# Editing an antibody Fv against the LytS GAF domain

Target, the GAF domain of sensor protein LytS from Streptococcus agalactiae serotype III: LTPQSARSVCEIIKRHTNFDAVGLTDRSNVLAHIGVGHDHHIAGQPVKTDLSKSVIFDGEPRIAQDKAAISCPDHNCQLNSAIVVPLKINDKTVGALKMYFAGDKTMSEVEENLVLGLAQIFSGQ

Starting Fv, numbered sequentially along each chain: VH: QVQLVQSGAEVKKPGSSVKVSCKASGGTSSFQAISWVRQAPGQGLEYLGWIRFGFGSTKYNEKFKGRVTITADKSTSTAYMELSSLRSEDTAVYYCARLLEFIVSALNDFAYWGQGTMVTVSS VL: DVVMTQSPLSLPVTLGQPASISCRSSQSLLLEFEGNVLYWFQQRPGQSPRRLIYKASNRDSGVPDRFSGSGSGTDFTLKISRVEAEDVGVYYCMQDLNGLITFGQGTKLEIK

Structure prediction before any mutation:
């Protein structure tokens, strides 16, 4: 998955879902971020949240149920919940796929299963 | 208020197998993991491994990897631990527990344990 | 495997006096983004364990403020400022560095 294709993938996912933001990273840097928070989750910059770093480190998916659990360093960040899943090639984590809600939307089992399914597809590349 | 409810006590002969169940009352997320821990009489806690409901992924303590199988059924919110080739030293209380923080919140203070299942292995 | 070593293994304490339990790990438990992945559990006689402290120093909800955790990296301490009768039990430290959880041997606290 290249940086150029990461933006297109995030735009397609954002367009066809009710997520308020969609992001992709490699192990170190943001590859793309579409939607809420695009002004401080910028392609080419380091991964900023402890949530994403933890997923990259141990290769285990996580849900953050509130803003504090996302741990975005930008105090004006409007993101309130997230699902972050690792992207794996040959059982090694090469990045993360991230889906967010802002406002009072809540993550349900539907969103959980969708993100897990997407992560499996990308990890098969 | 989520509770982990385990199956009842078992008495087994050496060389046989035991399967302990652990039901998460109130349901569970695909992201939730259940750990298994045992405690022999008068002894400390010994980790066996964990399973994640939605992925079926597992991780085992290497000491037990050839003898322990951990499975889960998301539709019933139930995890299972099966220990084979039982020996007298496998006599212990077996606990399931939520110990891994895969669902993160500001109230990140929830760890909880089942009531325990006594497994006695006697000749 | 990360080896967790507690001391003392037996801790007789006079009611109302402080108690201190040490836990040492064979490798650093400090993660840059998660902090110290070190936890303290209490097991009262005949009961399942319960968590007291998470991430080395944070009390769980409902845990009395006489319990405190400190330390970083490889050396950790659980303190009880004034031991009460209900504090009798076995205390375990636990690490979760990479999902291969290990426990200390346990420290049995008794009122002498």
């Amino acid at each position: 998955l290249t940086p150029q294709s990461a933006r297109s993938v995030c735009e397609i996912i954002k367009r066809h879902t009710n997520f308020d933001a969609v992001g992709l990273t490699d192990r170190s840097n943001v590859l793309a971020h579409i939607g809420v928070g695009h002004d401080h989750h910028i392609a080419g910059q380091p991964v900023k949240t402890d949530l994403s770093k933890s997923v990259i480190f141990d290769g285990e998916p996580r849900i953050a149920q509130d803003k504090a659990a996302i741990s975005c360093p930008d105090h004006n960040c409007q993101l309130n919940s997230a699902i972050v899943v690792p992207l794996k090639i040959n059982d090694k984590t090469v990045g993360a796929l991230k889906m967010y809600f802002a406002g009072d939307k809540t993550m349900s089992e539907v969103e959980e299963n969708l993100v897990l399914g997407l992560a499996q597809i990308f990890s098969g590349q | 208020q989520v509770q982990l409810v385990q199956s009842g006590a078992e008495v087994k002969k050496p060389g046989s197998s035991v399967k302990v169940s652990c039901k998460a009352s109130g349901g569970t997320s695909s992201f939730q993991a259940i750990s298994w821990v045992r405690q022999a009489p008068g002894q400390g806690l010994e980790y066996l491994g964990w399973i994640r409901f939605g992925f079926g992924s597992t991780k085992y303590n290497e000491k037990f990897k050839g003898r322990v199988t951990i499975t889960a059924d998301k539709s019933t919110s139930t995890a299972y631990m099966e220990l084979s080739s039982l020996r007298s030293e496998d006599t212990a209380v077996y606990y399931c527990a939520r110990l891994l923080e895969f669902i993160v919140s500001a109230l990140n203070d929830f760890a909880y344990w089942g009531q325990g299942t006594m497994v006695t292995v006697s000749s | 495997d990360v080896v967790m070593t507690q001391s003392p293994l037996s801790l007789p304490v006079t009611l109302g006096q402080p108690a201190s339990i040490s836990c040492r790990s064979s490798q650093s438990l400090l993660l840059e983004f998660e902090g110290n992945v070190l936890y303290w559990f209490q097991q009262r006689p005949g009961q399942s364990p319960r968590r007291l402290i998470y991430k080395a120093s944070n009390r769980d909800s409902g845990v009395p403020d006489r319990f405190s955790g400190s330390g970083s990296g490889t050396d950790f301490t659980l303190k009880i400022s004034r031991v009460e009768a209900e504090d009798v039990g076995v205390y375990y430290c636990m690490q979760d560095l990479n999902g291969l959880i290990t426990f200390g041997q346990g420290t049995k606290l008794e009122i002498k």

The site centered on a target strand, Arg62 to Ala64, which paired with the backbone of CDR-H3. Heavy Phe31 and Phe55 covered a hydrophobic patch around target Pro61 and Leu116, while heavy Arg52 formed a salt bridge with target Glu60. The light chain met the target helix bearing Ser54, Phe57 and Asp58.

All structures here were modeled, so every effect on binding is a prediction rather than a measurement. Each variant was compared with its parent, the best design up to that point.

## Light Tyr34 and Arg98

With tyrosine in place of light Glu34 and arginine in place of light Asn98, predicted affinity rose sharply. Light Glu34 had bonded to target Ser54 and Arg62, but lay near the like charge of target Asp58. Tyrosine only grazed Ser54. Light Arg98, unlike the asparagine, reached target Phe57, resting against it and hydrogen-bonding to its backbone. Relief of repulsion, the new hold on Phe57, or both could explain the gain. This variant became the parent.

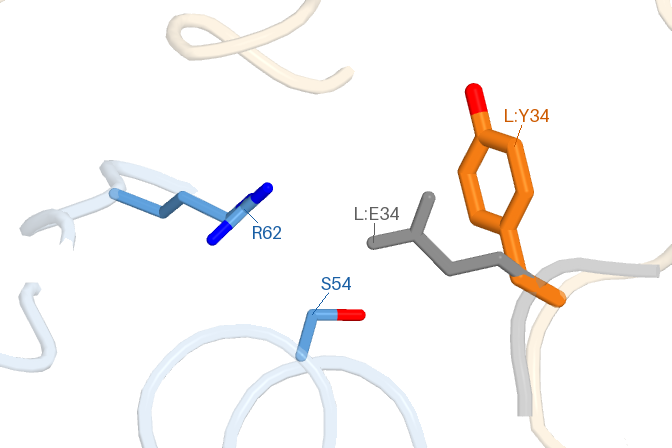
Tyrosine in place of light Glu34, with the old side chain gray, the new one orange, and target Ser54 and Arg62 blue. In every panel, a dashed line is a polar contact in that particular model; some don't hold up in repeat predictions, and the text doesn't count them.

## Heavy Ile30 and Val103, light Tyr31 and Met99

The next variant put isoleucine in place of heavy Ser30, valine in place of heavy Ile103, tyrosine in place of light Leu31 and methionine in place of light Gly99. Predicted binding was slightly stronger. Heavy Ile30 traded a backbone hydrogen bond to target Glu112 for packing against Glu112 and Leu116. Light Met99 reached target Asp58 and Glu60, where glycine had made no lasting contact. The other two positions kept their partners, so the added packing may have supplied the gain. All four edits were kept.

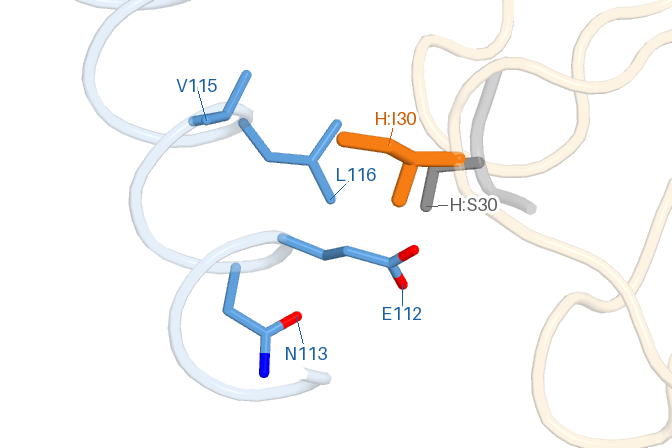
Isoleucine in place of heavy Ser30, with target Glu112, Val115 and Leu116.

## Heavy Tyr55 and Leu102

Tyrosine in place of heavy Phe55 and leucine in place of heavy Phe102 gave a far poorer predicted binder. Heavy Phe55 had spanned target Pro61, Val115, Leu116 and Ala119, but tyrosine held only Leu116, perhaps because its hydroxyl was costly to bury on a nonpolar surface. Heavy Leu102 kept the backbone bond to target Ile63 but lost the packing against Glu60 and Arg62. The parent stood.

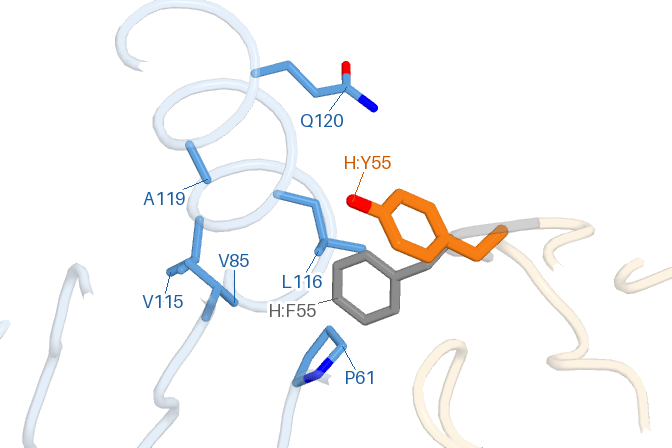
Tyrosine in place of heavy Phe55, with target Pro61, Val115, Leu116 and Ala119.

## Heavy Tyr28, Tyr55, Leu102 and Ser106

The same two edits were joined by tyrosine in place of heavy Thr28 and serine in place of heavy Ala106. Predicted affinity fell, though less steeply. Heavy Tyr55 again held only target Leu116, and heavy Tyr28 found no steady partner. Heavy Ser106 added a hydrogen bond to target Asp66, and heavy Leu102 now touched target Arg62, either of which may have softened the loss. None of these edits was retained.

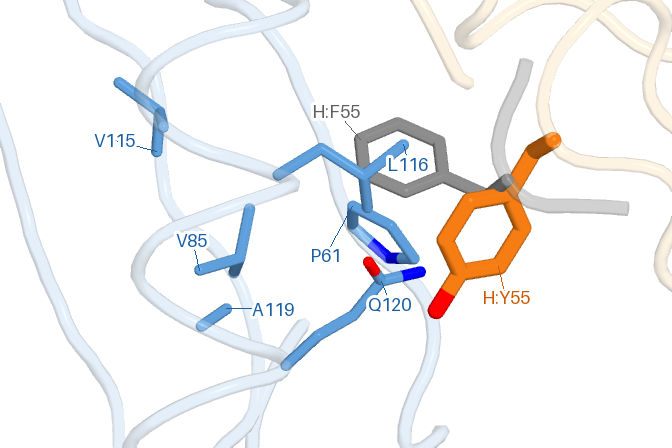
Tyrosine in place of heavy Phe55, shown with target Pro61, Val85 and Leu116.

## Heavy Leu31, Thr57 and Ser106

A heavy chain with leucine in place of Phe31, threonine in place of Ser57 and serine in place of Ala106 made the Fv a much poorer predicted binder. Heavy Phe31 had nestled among target Pro61, Arg62, Ile63, Ile83 and Met107. The smaller leucine gained Leu116 but lost Arg62 and Met107. Heavy Thr57 lacked the serine's hydrogen bond to target Glu60. These losses apparently outweighed the new bond from heavy Ser106 to target Asp66, and the variant was dropped.

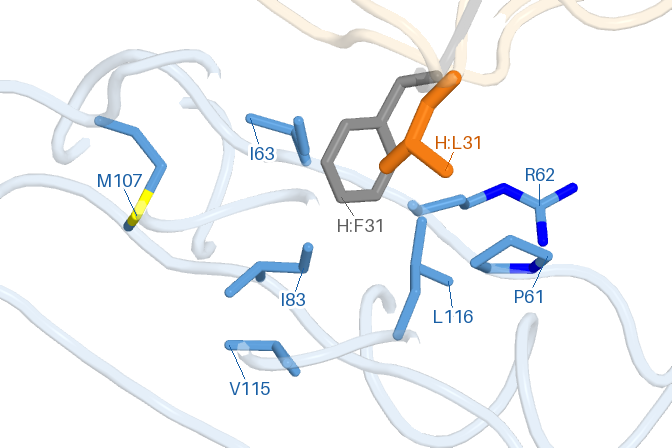
Leucine in place of heavy Phe31, with target Pro61, Ile63, Ile83 and Met107.

## Heavy Leu31 and Leu102

With leucine in place of both heavy Phe31 and heavy Phe102, predicted binding was far weaker. Of the ring's former target partners, heavy Leu31 kept only Ile63, settling against Glu112 and Leu116 instead. Heavy Leu102 lost target Glu60. Unedited heavy Phe55 also left target Pro61 and Ala119, suggesting that the hydrophobic contacts depended on one another. The parent was unchanged.

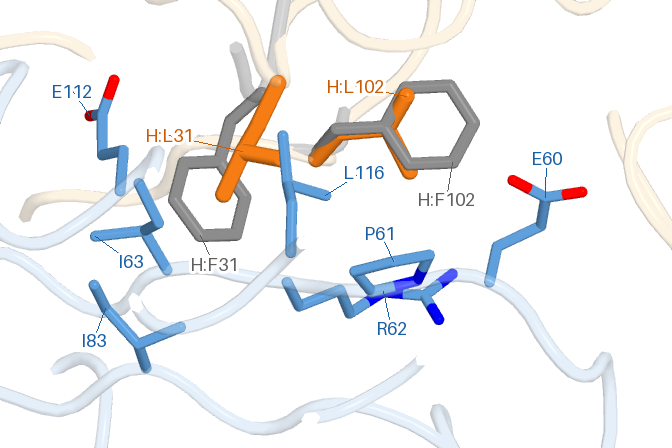
Leucines in place of heavy Phe31 and Phe102, with target Glu60, Pro61, Arg62 and Ile63.

## Heavy Leu31 and Tyr55

When leucine in place of heavy Phe31 was paired with tyrosine in place of heavy Phe55, predicted affinity fell steeply. The leucine missed target Ile83 and Met107, and the tyrosine retained only target Leu116. Poorer coverage of the hydrophobic patch was the likely cause, and neither edit was kept.

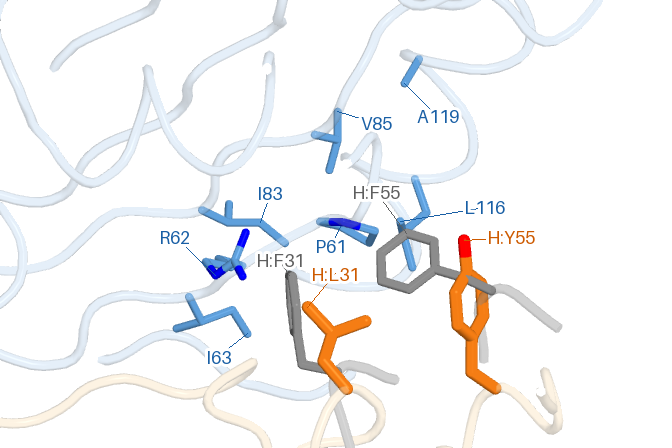
Leucine in place of heavy Phe31 and tyrosine in place of heavy Phe55, with target Pro61, Ile83 and Leu116.

## Heavy Tyr55 and light Asp32

A variant with tyrosine in place of heavy Phe55 and aspartate in place of light Glu32 was predicted to bind much worse. The tyrosine lost target Val115 and Ala119. Aspartate, one methylene shorter than glutamate, gave up a salt bridge to target Lys53. Either loss could have mattered, and the parent remained.

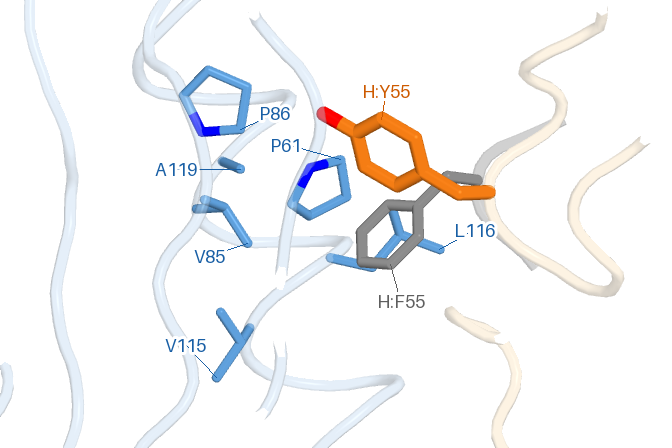
Tyrosine in place of heavy Phe55, alongside target Pro61, Val115 and Ala119.

## Heavy Leu102, Ser106 and Glu107

Within CDR-H3, leucine in place of heavy Phe102, serine in place of Ala106 and glutamate in place of Leu107 gave a slightly better predicted binder. Heavy Leu102 lost target Glu60 but kept Arg62 and the backbone bond to Ile63. Heavy Ser106 offered its hydroxyl to the carboxylate of target Asp66, a plausible source of the gain. Neither residue at heavy position 107 made a steady contact, leaving its role unexplained. All three edits passed into the new parent. Since heavy Leu102 was tolerated here, its earlier companions probably caused most of those losses.

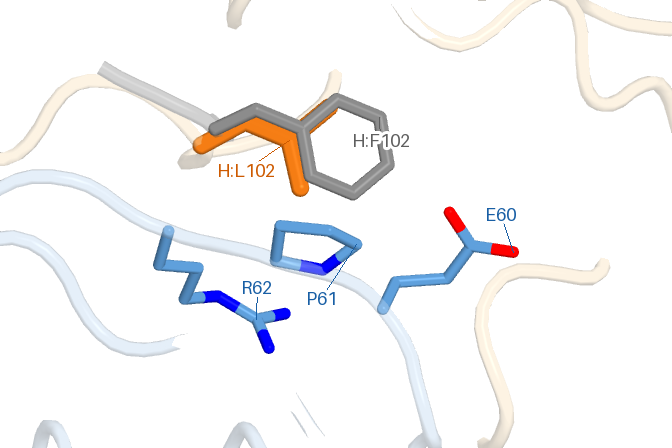
Leucine in place of heavy Phe102, with target Glu60, Pro61 and Arg62.

## Heavy Phe102, Ile103 and Ala106, light Leu31

Four starting residues returned: phenylalanine in place of heavy Leu102, isoleucine in place of heavy Val103, alanine in place of heavy Ser106 and leucine in place of light Tyr31. Predicted affinity was about the same. Heavy Phe102 regained target Glu60, while heavy Ala106 lacked the side-chain bond to target Asp66. The other two kept their partners. The effects may have been small or offsetting, and the parent stayed.

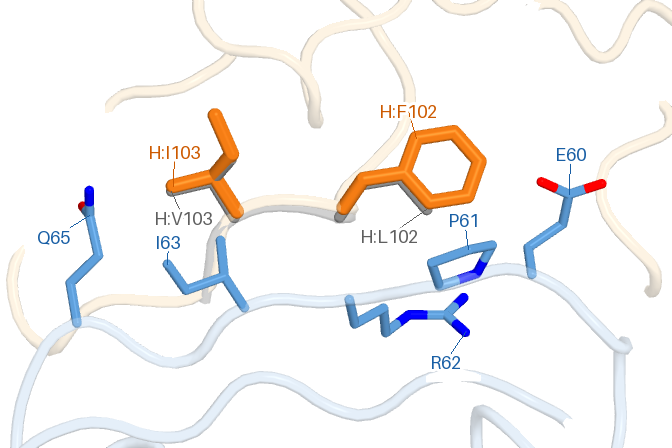
Phenylalanine in place of heavy Leu102 and isoleucine in place of heavy Val103, with target Glu60, Arg62, Ile63 and Gln65.

## Heavy His30, Glu31 and Tyr102

With histidine in place of heavy Ile30, glutamate in place of heavy Phe31 and tyrosine in place of heavy Leu102, predicted binding was much weaker. Both edited CDR-H1 residues disengaged, as might be expected of polar side chains facing a hydrophobic patch. The Fv shifted: heavy Tyr102 reached target Pro61 and Glu112, and heavy Arg52 moved its salt bridge from target Glu60 to Glu112. The variant was set aside.

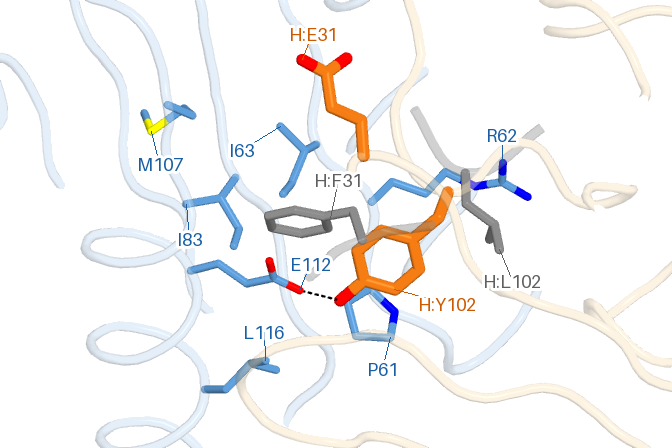
Tyrosine in place of heavy Leu102 and glutamate in place of heavy Phe31, with target Pro61, Ile63 and Glu112.

## Heavy Met52 and light Leu99

Methionine in place of heavy Arg52 came with leucine in place of light Met99, and predicted affinity fell sharply. The Fv could not be placed reliably on the target, so its new contacts were unknown. Heavy Arg52 had bonded to target Glu60 and the backbone of Pro61, which uncharged methionine could not be expected to reproduce. The light-chain edit may also have contributed. Neither was kept.

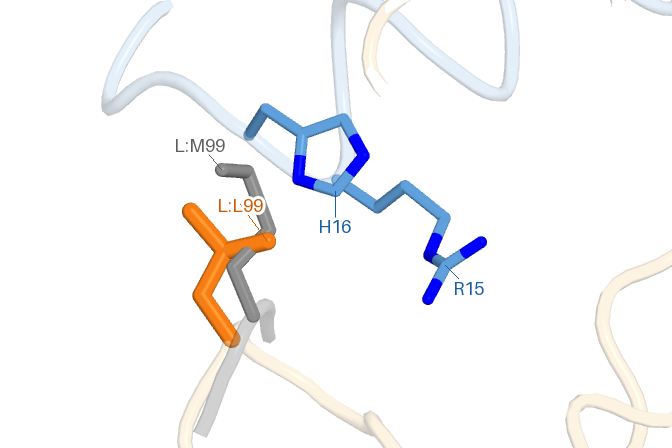
Leucine in place of light Met99, with the parent laid onto the variant's pose and target Arg15 and His16 drawn.

## Heavy Lys52, Phe102 and Met104

Lysine in place of heavy Arg52, phenylalanine in place of heavy Leu102 and methionine in place of heavy Val104 left predicted binding essentially unchanged. Lysine preserved the bonds to target Glu60 and Pro61, suggesting that a positively charged hydrogen-bond donor sufficed. Heavy Met104 leaned on target Ile63 instead of Ala69 but maintained the backbone pairing with Ile63 and Gln65. The parent was retained.

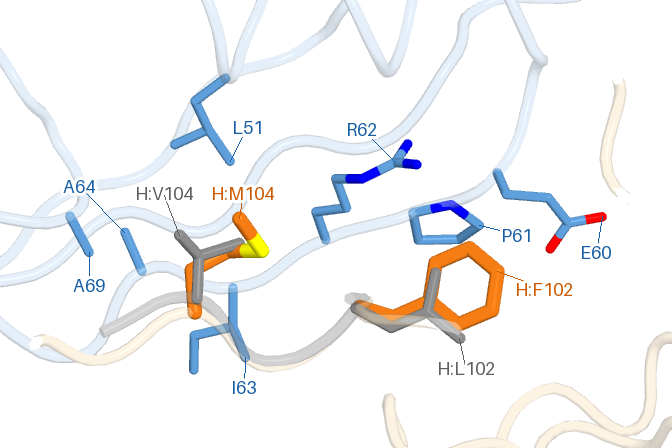
Methionine in place of heavy Val104 and phenylalanine in place of heavy Leu102, with target Glu60, Arg62, Ile63 and Ala69.

## Heavy Val31, light His33 and Trp98

Carrying valine in place of heavy Phe31, histidine in place of light Phe33 and tryptophan in place of light Arg98, this variant was predicted to bind far worse. The short valine reached only target Ile63. Light His33 kept target Lys53 but lost Ser54 and Phe57, and light Trp98 merely brushed Phe57, without arginine's hydrogen bond. With losses on both chains, no single edit could be blamed, and none was adopted.

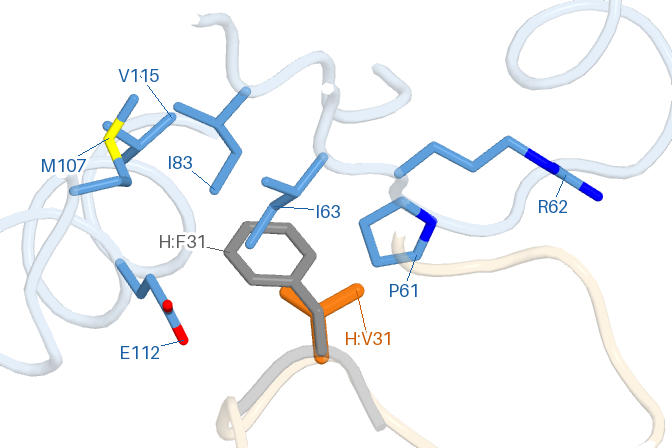
Valine in place of heavy Phe31, with target Pro61, Ile63, Ile83 and Met107.

## The final design and what the target favors

The best design overall was the variant that introduced heavy Leu102, Ser106 and Glu107 together: VH: QVQLVQSGAEVKKPGSSVKVSCKASGGTSIFQAISWVRQAPGQGLEYLGWIRFGFGSTKYNEKFKGRVTITADKSTSTAYMELSSLRSEDTAVYYCARLLELVVSSENDFAYWGQGTMVTVSS VL: DVVMTQSPLSLPVTLGQPASISCRSSQSLLYEFYGNVLYWFQQRPGQSPRRLIYKASNRDSGVPDRFSGSGSGTDFTLKISRVEAEDVGVYYCMQDLRMLITFGQGTKLEIK

It also inherited heavy Ile30 and Val103 and light Tyr31, Tyr34, Arg98 and Met99. Its interface was modeled with confidence, and its predicted binding was far stronger than that of the starting Fv.

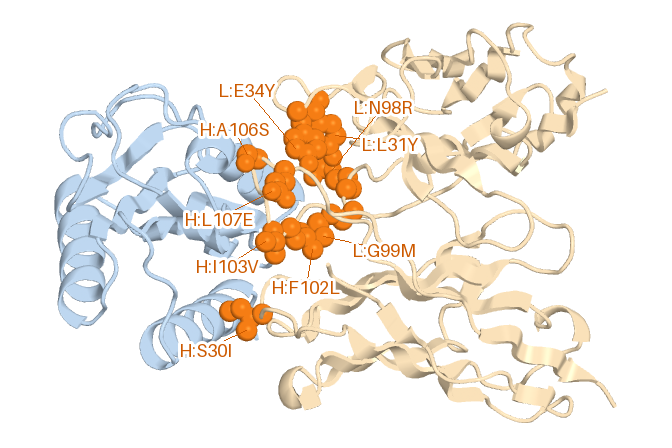
The final complex, with the target pale blue, the Fv pale orange and side chains that differ from the start as orange spheres.

The predictions favored phenylalanine at heavy positions 31 and 55, covering the target's hydrophobic patch, and arginine or lysine at heavy position 52, facing target Glu60. CDR-H3 accepted several hydrophobic side chains at heavy positions 102 to 104 while its backbone stayed paired with the target strand, and heavy Ser106 offered at most a modest benefit. The largest gain came from a neutral residue at light position 34, where a negative charge had sat near target Asp58, together with light Arg98, which joined the ring of light Phe33 around target Phe57.

The predictions argued against smaller or charged residues at heavy position 31, a hydroxyl on the ring at heavy position 55, loss of the positive charge at heavy position 52, and thinner packing around target Phe57. Because the edits always came in groups, each of these preferences remains an inference.